Minibinder design against an N-acetyltransferase

The target is an N-acetyltransferase, or possibly one domain of it.

Target sequence: MRFEPFVLDGEHQRVPVSIEPMTQEDAESTDSPPTWQTSWTSEYLADDRFEKYAAKAGNELIALGAYEILEHSLVVHIAYMEAQPGSNPTMDGGRPKYAGIGRLMIAYGIKLSIDNGFAGDVVLEAKTGELARHYERDFGAVRLPMFASSAPRYLIADEAAKRIFFTYLA

Starting 69-residue minibinder: MEENMSKEEFIKIIEKLFAKLEEDTDLDDDDLKEFEKDFIEKIENAGNNEEAKAVFRIFIKVYRYVMSQ

Structure prediction before any mutation:
Amino acid sequence: MRFEPFVLDGEHQRVPVSIEPMTQEDAESTDSPPTWQTSWTSEYLADDRFEKYAAKAGNELIALGAYEILEHSLVVHIAYMEAQPGSNPTMDGGRPKYAGIGRLMIAYGIKLSIDNGFAGDVVLEAKTGELARHYERDFGAVRLPMFASSAPRYLIADEAAKRIFFTYLA
Amino acid sequence: MEENMSKEEFIKIIEKLFAKLEEDTDLDDDDLKEFEKDFIEKIENAGNNEEAKAVFRIFIKVYRYVMSQ
């Protein structure tokens, strides 16, 4: 079985996606119209603790993700992920060009976790209550105990991680 | 074997480890009590041993994660 990334177009058809290390050109494109919510050329994201990846449909950049391999915690931290403006439901107010980008980028974090021997365990933050309910309801995420002044963090593991990853196995 | 553990045995371990989290960390006590309650309820509501073991495995991963911080 192989990991075969895809997203869905407006007719619910599968569109093949490649996921490769983010290039400087990919990062710079986020600062040009239509501008992404996050500047992927920022000094903070340049930190080498982040492994960054670009998801592309053909030559079209559709998502970026930044991941940390936390060996001492035996998890992959999905530190940042962002869909292109045309597919980000919070930016255009209309229908996204592609659906399933968030699930795909979480699945790639799970793949990194498996590849590093962490059994597919991943953690990520929910910036809003709506996102938190989405993670719990749709991805089977479990809230982690909060340290003071931290954003809520969630664990996706075991059967929840398997269901997400198996979406993309052929 | 772990597969032969009763719900009561799972709950005892959960209670013991949450007490240790309260003692050894600066996590919010009310948050920890909510977490403990939630895991215990899931064990109590499990329809069979396999469901209880699945809940317990997640609890152990949460504990491990917190202690690694």

The site centers on a target loop running from V142 to F147, with nonpolar V75 and V123, basic R153, and acidic D121 and D158 nearby. The binder meets it with helices 2 and 3 and their adjoining loops. Residues numbered up to 69 below are the binder's, and higher numbers are the target's. All structures and binding outcomes here are computed rather than measured. Each candidate is built from, and compared with, the best design so far, called the working design.

1. I58R replaces a helix 3 isoleucine that rests against target V142 and D158. The change is predicted to hurt badly. Arginine forms a salt bridge with D158 but leaves V142, suggesting that the charge pair cannot replace a compact nonpolar fit.

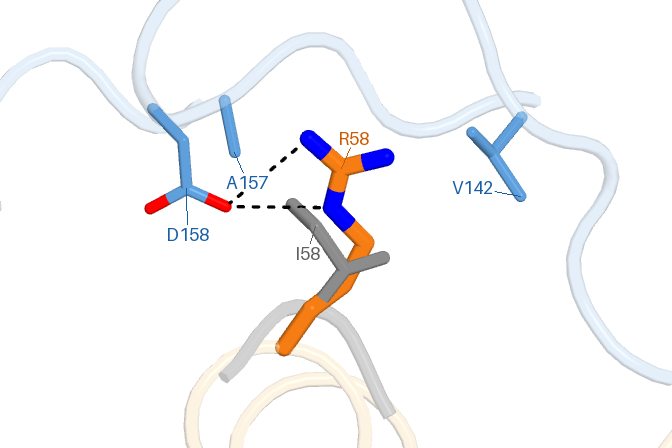
I58R beside target V142, A157 and D158, with the old side chain gray, the new one orange and target residues blue. Each close-up shows one of several predicted models, with close polar atoms joined by dashes; a bond that most other predictions lack is treated as absent in the text.

2. V62I enlarges a helix 3 valine that touches target L144 and P145. The variant is predicted to bind about as tightly as the working design, which stays unchanged. Isoleucine keeps both partners, so the extra carbon appears tolerated without adding much.

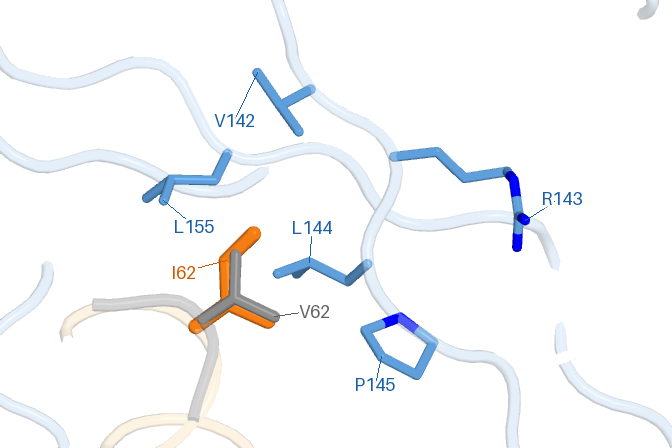
V62I with target L144, P145 and L155.

3. E34K reverses the charge of a helix 2 residue that only grazes target R143. With E34K, the modelled complex seems just as tightly bound, and the mutation is dropped. Lysine also stays at the fringe, probably too far out for its charge to matter.

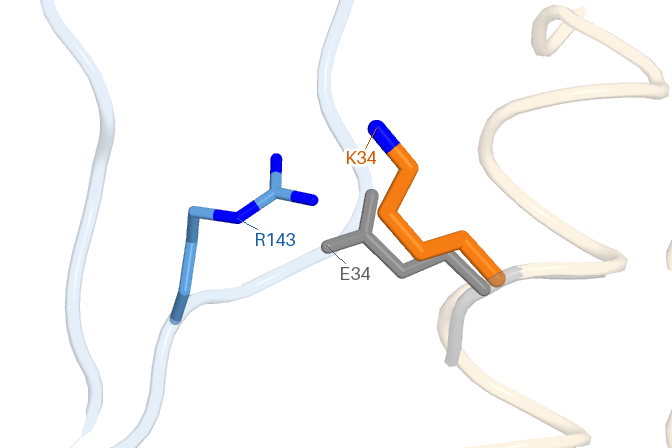
E34K near target R143.

4. L27Y+R57N+V66M alters a loop leucine lying against target P145, M146 and F147, and two helix 3 residues: R57 brushes D158, and V66 touches P145. The changes are predicted to hurt. The replacements keep those partners and binder I58 reaches A157, but binder V62 loses P145. Extra bulk at 27 and 66 may disturb the fit around that proline, though no mutation is isolated.

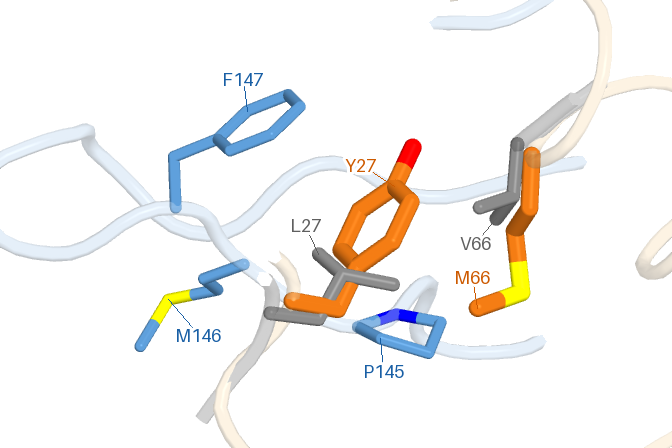
L27Y+V66M with target P145, M146 and F147.

5. E34D shortens the glutamate at the edge of target R143. Predicted binding is about as tight as in the working design, so E34 stays. Aspartate has no lasting target contact, further evidence that this position contributes little.

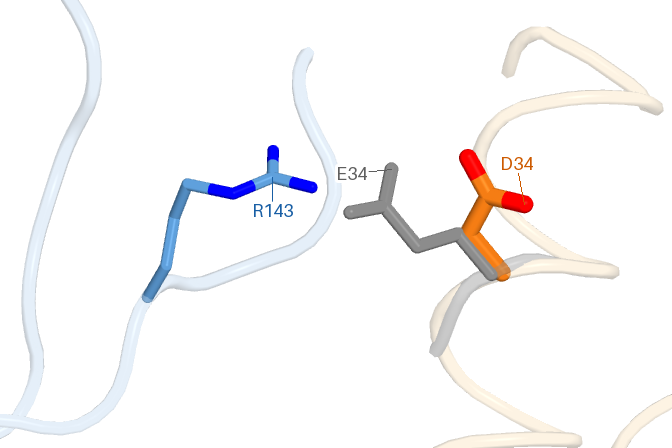
E34D near target R143.

6. Y65F removes the hydroxyl from a helix 3 tyrosine that sits among target S73, V75, V123 and L144 and hydrogen-bonds to R153. The modelled complex seems just as tightly bound, and Y65 stays. Phenylalanine keeps the packing and touches R153 without the hydrogen bond, while binder I58 gains A157. The ring probably matters more than its hydroxyl.

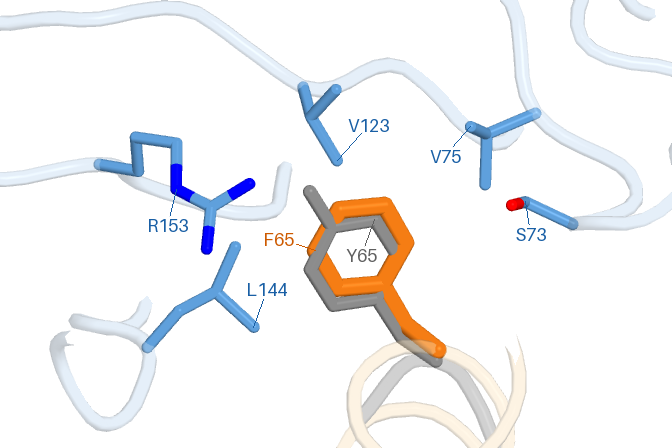
Y65F among target S73, V75, V123, L144 and R153.

7. R57Q+R64K+Y65L replaces that tyrosine and two helix 3 arginines with little or no target contact. The combination is predicted to hurt. Q57 and K64 remain peripheral, while L65 touches only V75 and L144. Binder Q69 shifts its hydrogen bond from S73 to R153, and binder D28 gains a backbone bond to M146. Losing the broad ring is a plausible cause, though it is not tested alone.

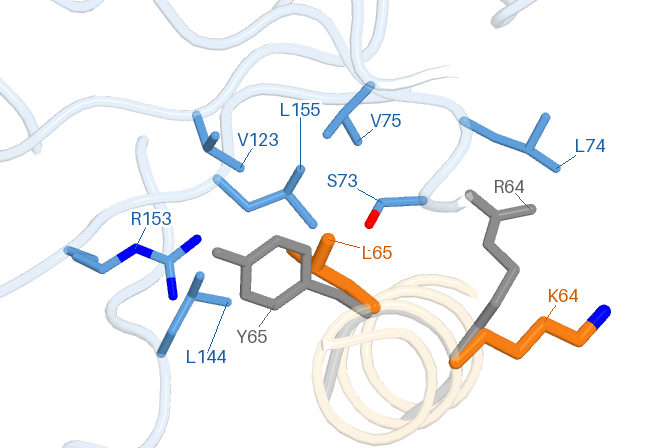
Y65L+R64K with target S73, V75, V123, L144 and R153.

8. Y65E puts an acid in place of the ring that covers target S73, V75, V123 and L144. The variant is predicted to bind far less tightly than the working design. Glutamate forms a salt bridge with R153 but loses S73 and V75, and binder S68 and Q69 also loosen their hold on S73. A carboxylate likely pays too much to shed water against this largely nonpolar patch.

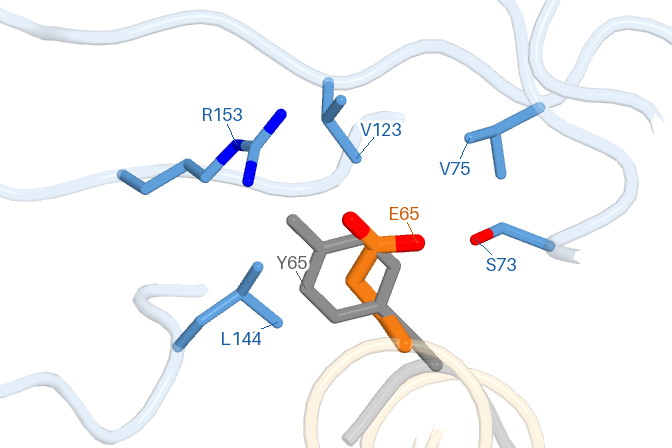
Y65E with target V75, V123, L144 and R153.

9. K61I replaces a helix 3 lysine that forms salt bridges with target D121 and D158. With K61I, the modelled complex seems about as tightly bound, and K61 stays. Isoleucine lies against D121 and L155, binder R57 takes up a bridge to D158, and binder I58 trades V142 for A157. The new packing and substitute bridge may offset the lost charge.

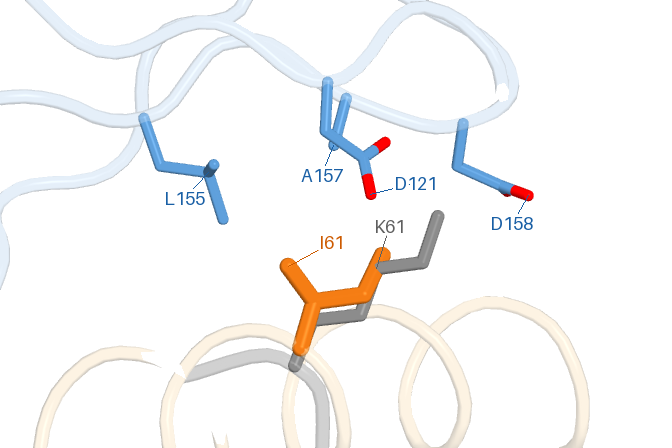
K61I with target D121, L155, A157 and D158.

10. L27A trims the loop leucine that touches target P145, M146 and F147. The change is predicted to help, and this candidate becomes the working design. Alanine touches only F147, but binder D28 gains a backbone-to-backbone hydrogen bond with M146, and binder D31 now rests against that methionine. The smaller side chain probably lets the two loops settle closer together.

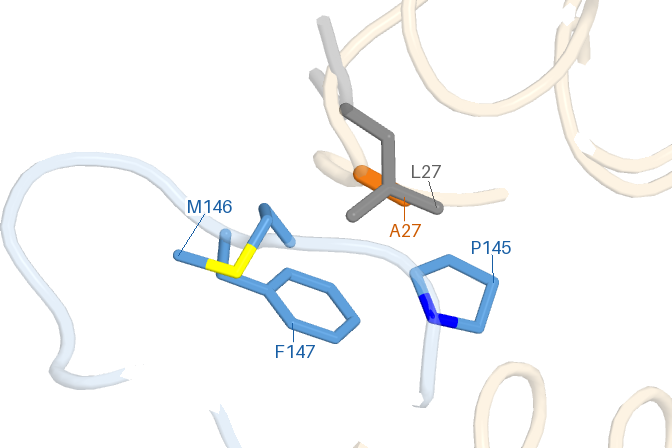
L27A beside target P145, M146 and F147.

11. A27T+D31T+R57F changes that alanine beside target F147, the peripheral R57, and a helix 2 aspartate that pairs with R143 and hydrogen-bonds to the M146 backbone. The variant is predicted to bind less tightly than the working design. T27 and F57 only skim the target, and T31 touches P145 without either polar interaction. Binder D28 loses its backbone bond, and V66 and Q69 leave F147. A weaker grip on the target loop may outweigh scattered new contacts along helix 3.

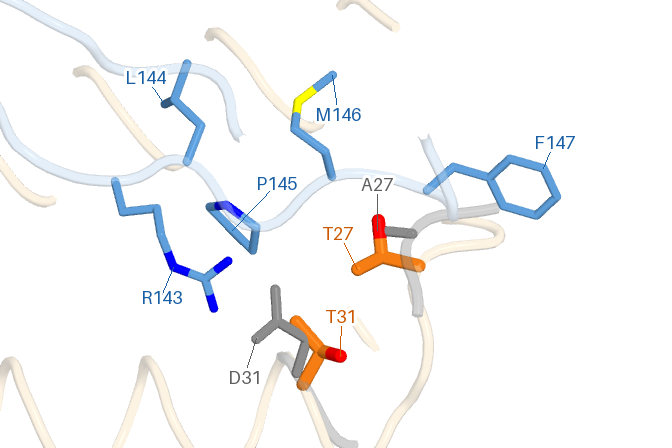
D31T+A27T along target R143 to F147.

12. I58E+K61E+Y65E places acids along helix 3, where I58 touches target D158, K61 bridges D121 and D158, and Y65 covers the nonpolar patch. The complex is predicted to be far more loosely bound. No reliable binding arrangement emerges, so the new contacts are unknown. Repulsion from the target's aspartates could add to the penalty already seen for Y65E.

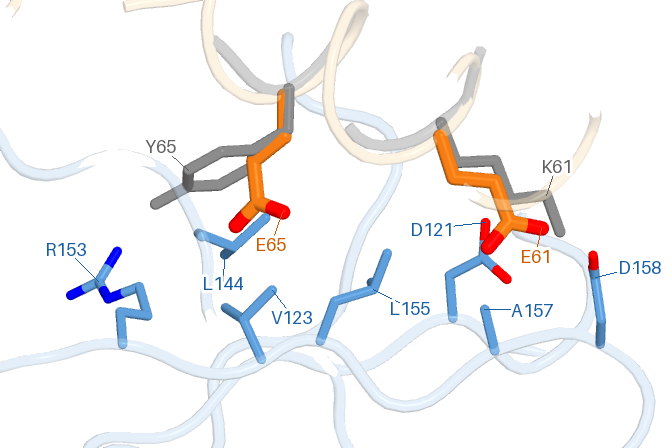
Y65E+K61E, laid onto the working design's pose, with target D121, V123, R153 and D158.

13. I58V+K61P+Y65F puts nonpolar residues at the same positions, facing target D158, D121 and the patch around V123. The changes are predicted to hurt. V58 touches V142, F65 keeps most of the ring contacts, and P61 touches L155 without the salt bridges, although binder R57 picks up D158. Proline is a likely culprit because it disrupts helical hydrogen bonding, but this candidate does not isolate it.

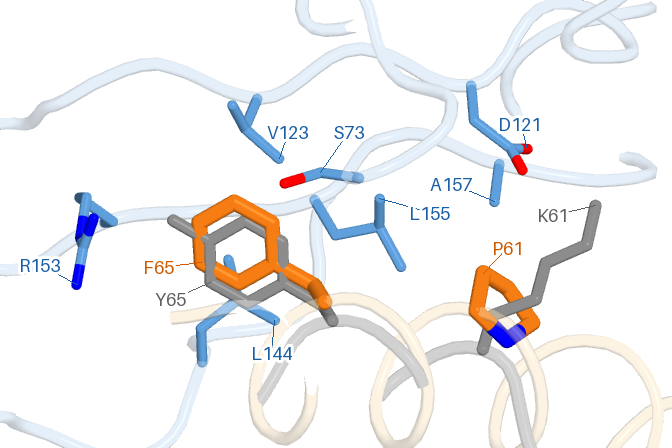
Y65F+K61P with target D121, V123, L144, R153 and L155.

14. D28S+D31R+F35Y replaces both aspartates that bond to the target M146 backbone, plus a helix 2 phenylalanine lying on R143, L144 and P145. Predicted binding is weaker than in the working design. S28 loses steady contact, R31 merely brushes M146, and binder L32 leaves P145. Y35 hydrogen-bonds to the R143 backbone but loses L144. The missing bonds to M146, and perhaps a positive charge near R143, could explain the decline.

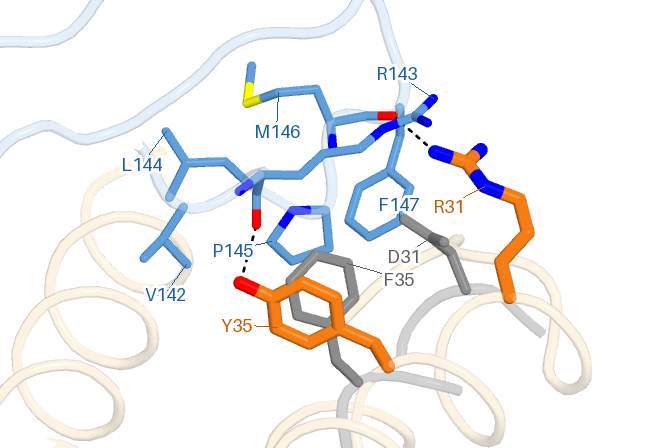
F35Y+D31R along target V142 to F147.

15. D28L+D31S+F35S changes the same loop and helix 2 residues, which together contact target R143 through M146. With these mutations, the modelled complex seems more tightly bound, and it becomes the working design. L28 keeps the backbone bond and adds packing against M146, F147 and A148. S31 still hydrogen-bonds to the M146 backbone, and both serines touch P145. Broader nonpolar contact with these bonds intact may outweigh losing the R143 salt bridge and the F35 ring, but the gain belongs to the set.

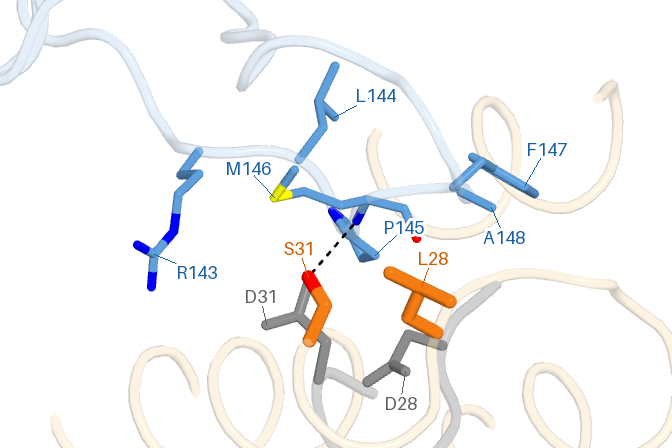
D31S+D28L along target R143 to A148.

16. I58V shortens the isoleucine that now touches target V142, A157 and D158. The change is predicted to make little difference, and I58 stays. Valine keeps only D158, while binder F39 comes into contact with V142, possibly compensating.

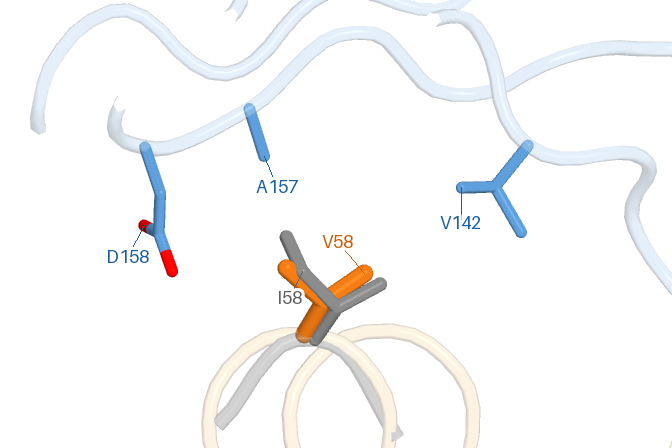
I58V with target V142, A157 and D158.

17. K61N substitutes a short, neutral amide for the lysine bridging target D121 and D158. The variant is predicted to bind far less tightly than the working design. It cannot be placed reliably, so no contacts explain the result. Asparagine may offer neither lysine's charge pairing nor the nonpolar packing that isoleucine supplies in the starting design.

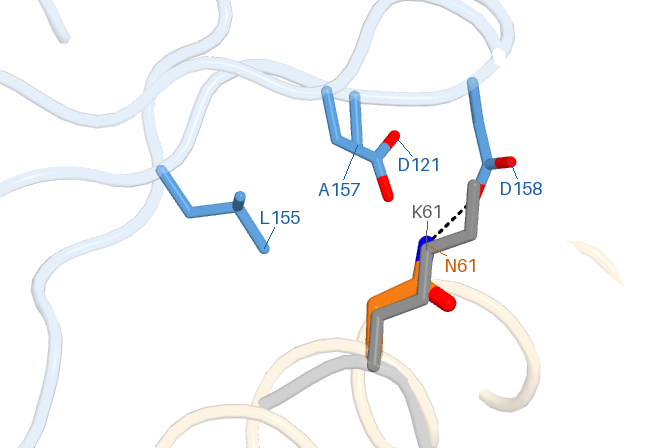
K61N with target D121, L155, A157 and D158.

The best design overall is candidate 15, which carries L27A+D28L+D31S+F35S. Its interface is modelled with confidence, and it is predicted to bind more tightly than the starting design.

Final sequence: MEENMSKEEFIKIIEKLFAKLEEDTDALDDSLKESEKDFIEKIENAGNNEEAKAVFRIFIKVYRYVMSQ

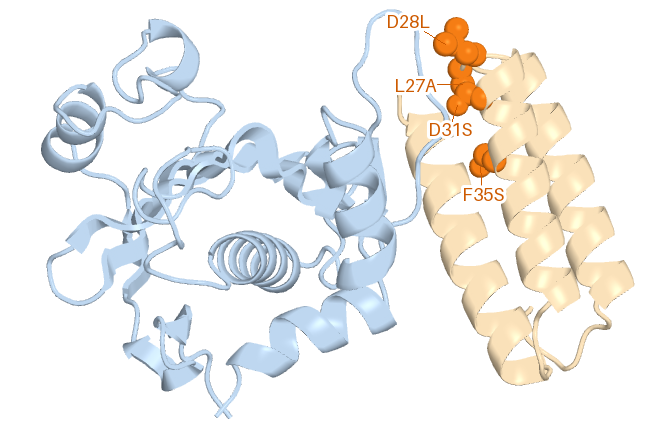
The final complex, with the target pale blue, the binder pale orange and the side chains of L27A+D28L+D31S+F35S as orange spheres.

For this target, the predictions favor a close fit to the loop from P145 to A148. That means a small residue at binder position 27 and hydrogen bonds from 28 and 31 to the target M146 backbone. Leucine at 28 with serines at 31 and 35 is the best combination tested, while binder L32, V62 and V66 supply nonpolar contact around P145.

On helix 3, the predictions favor a branched nonpolar residue at 58 and an aromatic ring at 65, over target V75, V123 and L144. Lysine at 61 suits target D121 and D158, although isoleucine is tolerated in the starting design. They disfavor arginine at 58, glutamate at 65 and asparagine at 61. Less certainly, they also argue against proline in helix 3 and bulk at 27 or 31. A new salt bridge at the expense of nonpolar packing is predicted to be a poor trade here.